Residue replacements in a nanobody directed at ATP synthase subunit F

The target is A-type ATP synthase subunit F from an unclassified member of Candidatus Micrarchaeota.

Target sequence: MSKIAVIGDGETTLGFGLAGVRLCVSCDETNANEKVRELLANDEVGLVIMSQDALKWLSHKVRKQVDASVKPVVITIPGRTARESAGSAQLGRMIKRAIGVDLTKG

Starting nanobody, numbered sequentially along the chain: QVQLVESGGGVVQAGGSLRLSCAASGSILPMAILAWYRQAPGNVRRLVAAILNDNGATNYEDSVRGRFTISRDNAENTVSLQMNSLKPEDTAIYYCNVLNIDLERQEVERSWGQGTQVTVSS

Modelled complex:
């Protein structure tokens, strides 16, 4: 069993933390590359939910690592999800929406 | 713990078709991602297609979109990949994968099959 992590800007991670997500990693433009690389290297993490802002802050090299990651699985969400209400039901809806967005972009 | 067994691989001429099947034993959670990955010689393993167990939403790698179709059979606990219009660049070992997502525990469990070889000749 591996953990679910959320990484994003401070507003996004605050919202997920208030919604009960136990592993939230806040980042900004200055430390996003390091924070994301640490999550990708963390053997205890199996799924990463990444905000679009965090993705935009990544270097080309780290972005390629994200794109190629098999463990953890990385899915991207819009940053505007920080206001969603509490609980695991919100996390499930966001995962479903993230997969559906990828389909529409394809 | 989910155990996965792939079948349906083989050698096929360019333009041909194959259907891969993956039989799962064990519990697949409603919030699970069922997927096929592939690994070409000298390359990293990468996602080919995925389907969300809960609602059947699918996602495909751009190079296979329109040619490959992922599907699942809830009653048989199987996931399949229909591969049409095969090209030599589709040659790879194809792996079945299940990512069980336990939202309440905020944990995931990943299971891999052993892989099945697909070889597309000119």
């Amino acid at each position: 069993m591996s953990k679910i992590a959320v990484i994003g800007d401070g507003e996004t991670t605050l919202g997920f933390g208030l919604a009960g997500v136990r592993l939230c990693v806040s980042c900004d433009e200055t430390n996003a590359n390091e924070k994301v690389r640490e999550l990708l290297a963390n053997d205890e993490v199996g799924l990463v939910i990444m905000s679009q802002d965090a993705l935009k802050w990544l270097s080309h090299k780290v972005r390629k690592q994200v794109d190629a990651s098999v463990k953890p699985v990385v899915i991207t969400i819009p940053g505007r999800t920080a206001r969603e209400s509490a609980g695991s039901a919100q996390l499930g809806r966001m995962i479903k929406r993230a997969i559906g967005v990828d389909l529409t972009k394809g | 713990q989910v155990q996965l067994v792939e079948s349906g691989g083989g050698v096929v001429q360019a333009g041909g078709s194959l259907r891969l099947s993956c039989a799962a034993s064990g519990s697949i959670l409603p919030m699970a991602i069922l997927a096929w990955y592939r690994q070409a010689p000298g390359n990293v393993r990468r996602l080919v297609a995925a389907i969300l167990n809960d609602n059947g939403a699918t996602n495909y790698e751009d190079s296979v979109r329109g040619r490959f179709t992922i599907s699942r059979d809830n009653a048989e606990n199987t996931v399949s990949l229909q591969m049409n219009s095969l090209k030599p660049e589709d040659t790879a070992i194809y792996y079945c994968n299940v990512l069980n997502i336990d939202l309440e525990r905020q944990e995931v469990e990943r299971s891999w099959g052993q892989g099945t070889q697909v070889t597309v000749s000119s």

All structures and outcomes here are computed predictions, not measurements, and real binding may differ.

If the replacement V108K is made, binding is predicted to be severely compromised. V108, in the binder's CDR3 loop, forms a backbone-to-backbone hydrogen bond with target S2 and rests against target S2, I4, G46 and L47. With lysine there, the binder cannot be placed reliably on the target. A long, charged side chain probably fits poorly in this largely nonpolar site. The starting nanobody remains the parent sequence, the best design so far and the one on which the next is built.

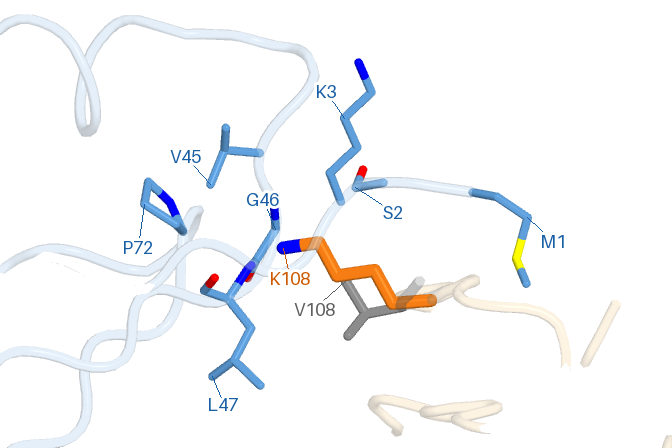
V108K laid onto the earlier pose near target S2, G46 and L47, with the old side chain gray, the new one orange and target residues blue. Throughout, dashed lines are the polar contacts of just the one model drawn; the text counts only contacts that most of the models share.

Compared with the parent sequence, L103V+R110I is predicted to bind more strongly. In CDR3, the smaller V103 keeps the leucine's contacts with target helix residues L91 and G92. Binder I110 gives up the arginine's hydrogen bond to the backbone of target V70 and lies against target G46 and K71, while framework residues V44 and R45 gain contacts with target A68 and V70, respectively. Either replacement could account for the gain, and both enter the parent sequence.

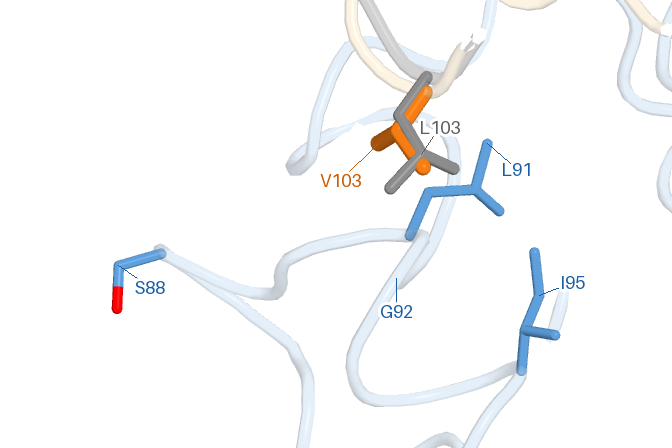
Binder replacement L103V beside target L91, G92 and I95.

As for I33E+V108H, the binder is expected to end up binding far worse. In the parent, I33 of CDR1 touches target I99, and V108 sits against target I4 and L47. This design makes both binder positions more polar and yields no dependable bound structure. Loss of nonpolar packing is a likely cause, though the damage cannot be assigned to either position.

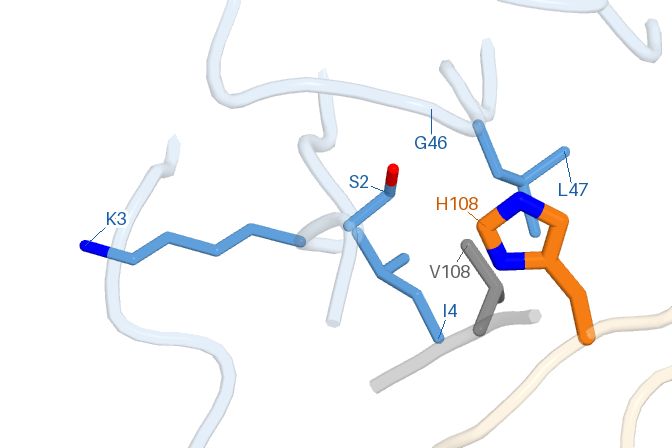
V108H with target S2, I4, G46 and L47.

Predicted engagement of the target by the M31D+V108Q design wanes sharply. M31 of CDR1 lies along target G92, I95 and K96 in the parent. Aspartate might in principle pair with that lysine, but it lacks methionine's nonpolar reach, and glutamine brings an amide to the valine's site. Again no binding arrangement emerges with confidence, so there are no new contacts to interpret.

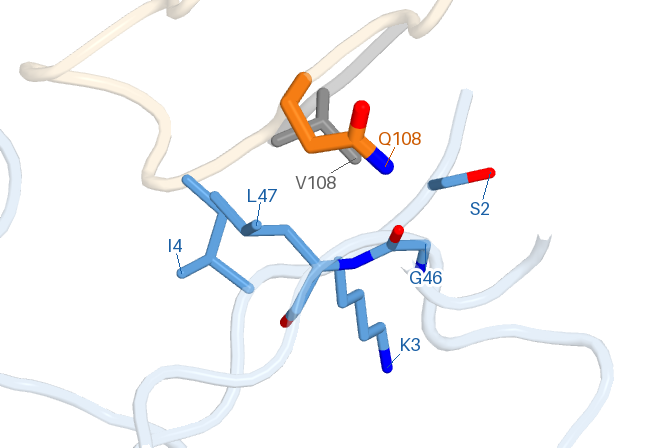
V108Q with target S2, I4, G46 and L47.

Here is what I101L+V108I does to this binder: it greatly lowers predicted affinity. Binder I108 retains the valine's hydrogen bond and neighbors. In the same loop, L101 keeps target I95 but trades target L47 for I4. Elsewhere, binder M31 loses target I95 and binder Y37 loses target V70. Both replacements preserve hydrophobicity, which suggests that side-chain shape matters at one or both positions.

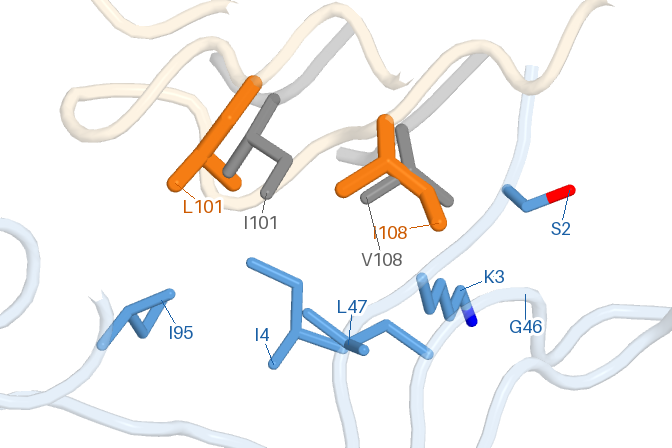
I101L+V108I among target I4, L47 and I95.

If L52Y+V108I is introduced, binding is expected to suffer. In CDR2, Y52 keeps the leucine's contact with target K96 and adds a hydrogen bond to its backbone. Binder I108 again preserves the valine's contacts, and I110 gains target V73. However, binder M31, Y37 and D54 lose their packing against target I95, V70 and K96, respectively. The M31 and Y37 losses recur from the previous design, hinting that the extra bulk of I108 shifts the binder.

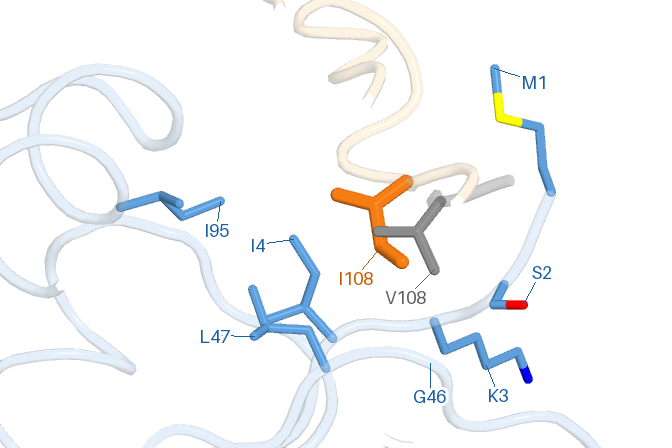
V108I beside target S2, I4, G46 and L47.

Set against the parent sequence, I110Q is the stronger predicted binder. Glutamine leaves the isoleucine's contacts with target G46 and K71 and restores the hydrogen bond that arginine originally made to the backbone of target V70. The framework contacts of V44 and R45 disappear. The hydrogen bond appears to be worth more than the lost packing, and I110Q is carried forward.

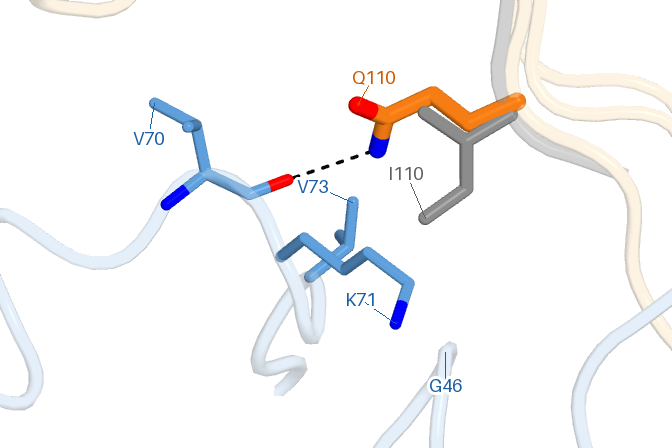
I110Q near target G46, V70, K71 and V73.

With Q110T, the binder ends up binding worse in the prediction. Threonine is also polar, but it makes no lasting contact with the target, probably because it is too short to reach the backbone of target V70. Binder V44 and R45 regain their contacts without making up the loss, so the parent keeps Q110.

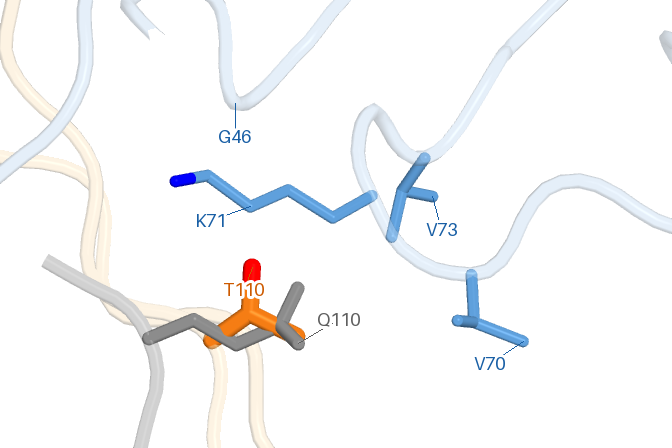
Q110T near target V70, K71 and V73.

Modelled engagement by the N55F+V103I design persists about unchanged. Binder N55 only grazes target K96, whereas F55 leans on it, and binder I103 reaches target I95 as well as L91 and G92. Meanwhile, binder D54 loses its packing against target K96. These gains and losses may cancel, and neither replacement is retained.

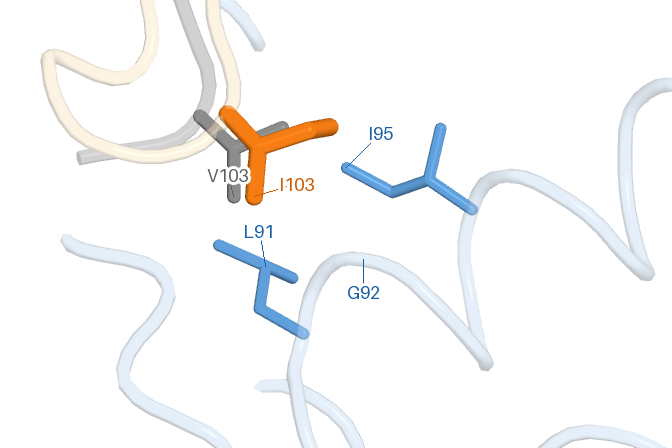
V103I beside target L91, G92 and I95.

The effect of L52M+N59A on this binder is to leave predicted affinity about where it is. In CDR2, M52 takes over the leucine's contact with target I99, and A59 touches target L103 just as asparagine does, although binder D54 again loses its packing against target K96. The amide of binder N59 thus seems dispensable. The parent sequence stays as it is.

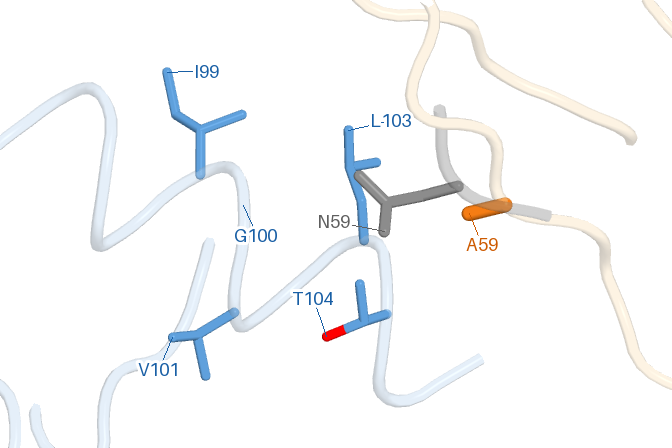
N59A near target I99, L103 and T104.

If V103S+V108M is made, binding is predicted to be badly impaired. The small, polar S103 of the binder scarcely reaches target L91 and G92. Binder M108 keeps the backbone bond to target S2 but loses target L47, and a new contact between binder V44 and target A68 does not compensate. Nonpolar packing is thinner at both CDR3 positions, and either could be responsible.

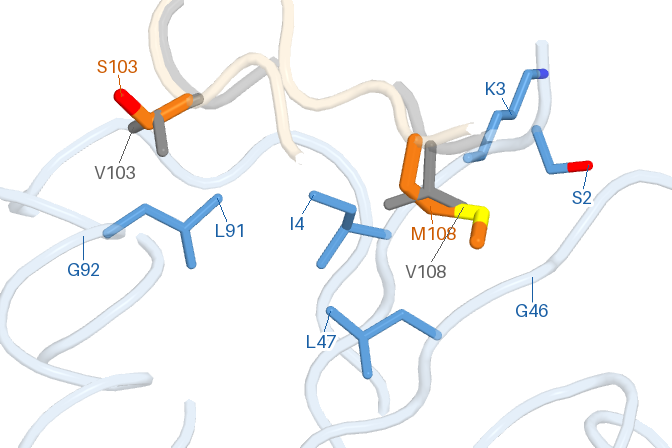
V103S+V108M with target I4, L47, L91 and G92.

Relative to the parent sequence, Q110P is computed to be far weaker. Proline loses the hydrogen bond to target V70 and finds no stable contact in its place. Threonine loses the same bond at a smaller cost, so contacts alone do not explain the size of the drop. Proline's rigid ring and missing backbone NH may also disturb the conformation of CDR3.

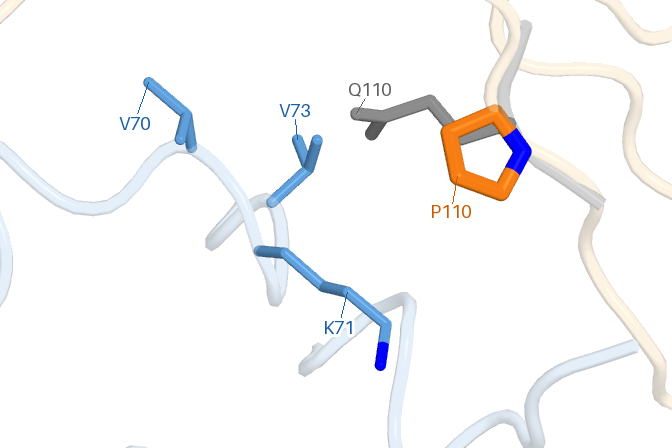
Q110P near target V70, K71 and V73.

As for L52Y alone, the binder is expected to bind about as well as before. The leucine touches target I99 in the current parent, and the larger tyrosine extends to target K96 and L103 too, while binder D54 loses its packing against K96. The replacement is not kept. Its neutrality points to V108I as the likelier problem in L52Y+V108I, although the parent has since changed at position 110.

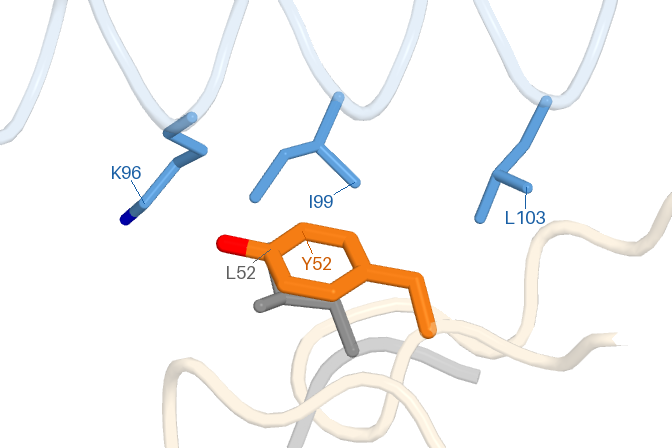
L52Y beside target K96, I99 and L103.

Engagement of the target by the D54F+Q106E design is predicted to weaken. Binder F54 still touches target K96 but cannot form the aspartate's salt bridge. In the parent's CDR3, Q106 pairs backbone to backbone with target I4, hydrogen bonds to the backbones of target G20 and R22, and touches target V21, R22 and L91. E106 keeps only the L91 contact, plausibly because a carboxylate, unlike an amide, cannot donate hydrogen bonds to backbone carbonyls. The costs of the two replacements cannot be separated.

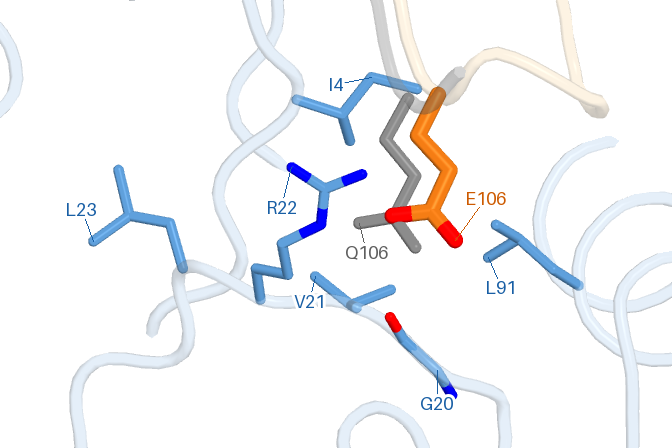
Q106E with target I4, G20, V21, R22 and L91.

Here is what P30G+N55I does: it raises the binder's predicted affinity. Neither proline nor glycine at CDR1 position 30 makes a persistent target contact, and binder position 55 merely goes from brushing target K96 to brushing target G100. The contacts do not explain the gain, though a change in how CDR1 or CDR2 settles is possible. Both replacements join the parent sequence.

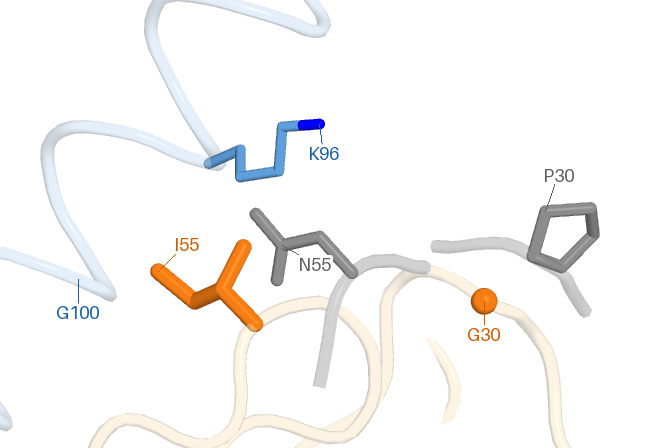
P30G+N55I with target K96 and G100.

If I101M+V108Y is introduced, binding is expected to deteriorate greatly. Binder M101 meets target I49 instead of L47. Binder Y108 still touches target I4, G46 and L47 and forms a hydrogen bond to the G46 backbone, but its backbone pairing with target S2 is gone, and the nanobody docks differently. The aromatic ring may be too large for the original arrangement, though M101 could also contribute.

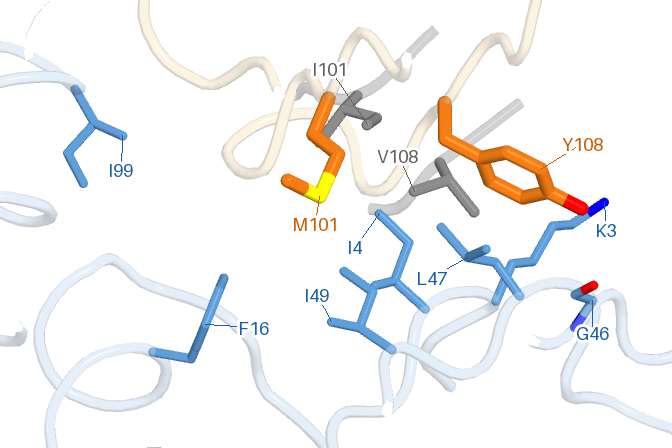
I101M+V108Y among target I4, G46, L47 and I49.

The best design overall carries P30G+N55I+L103V+R110Q relative to the starting nanobody. It is predicted to bind far better than that sequence, and its interface is modelled with confidence.

Final sequence: QVQLVESGGGVVQAGGSLRLSCAASGSILGMAILAWYRQAPGNVRRLVAAILNDIGATNYEDSVRGRFTISRDNAENTVSLQMNSLKPEDTAIYYCNVLNIDVERQEVEQSWGQGTQVTVSS

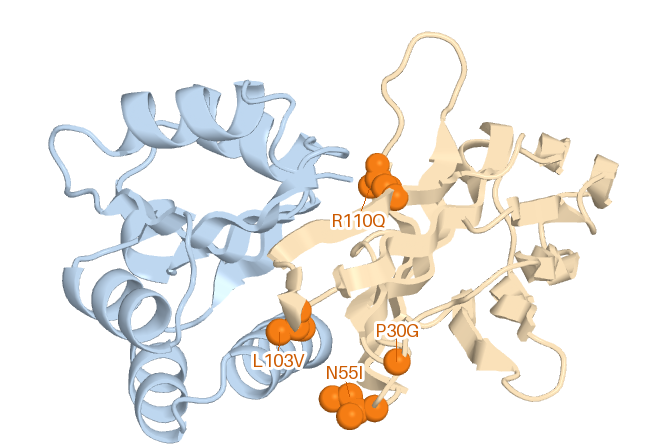
The whole final complex, with the target pale blue, the binder pale orange and the side chains that differ from the start as orange spheres.

For this target, the predictions favor a CDR3 that pairs its backbone with target S2 and I4 through binder V108 and Q106. Valine is preferred at 108: every design with a larger or more polar residue there fares worse, although only lysine is tested alone. Glutamine is favored at binder 106 and 110, where it can hydrogen bond to the target backbone at G20 and R22, and at V70, respectively. Binder I101 against target L47 and a compact hydrophobic residue at binder 103, facing target L91 and G92, supply nonpolar packing.

Outside CDR3, the favored design keeps nonpolar M31 and I33 against target G92, K96 and I99, along with the salt bridge from binder D54 to target K96. Binder G30 and I55 are favored as a pair, while positions 52 and 59 tolerate the changes tried without evident benefit. The predictions argue against threonine and especially proline at binder 110, and against enlarging V108. Less certainly, because the evidence comes from paired replacements, they also disfavor altering binder I101 or D54, serine at 103, and acidic residues at 31, 33 or 106.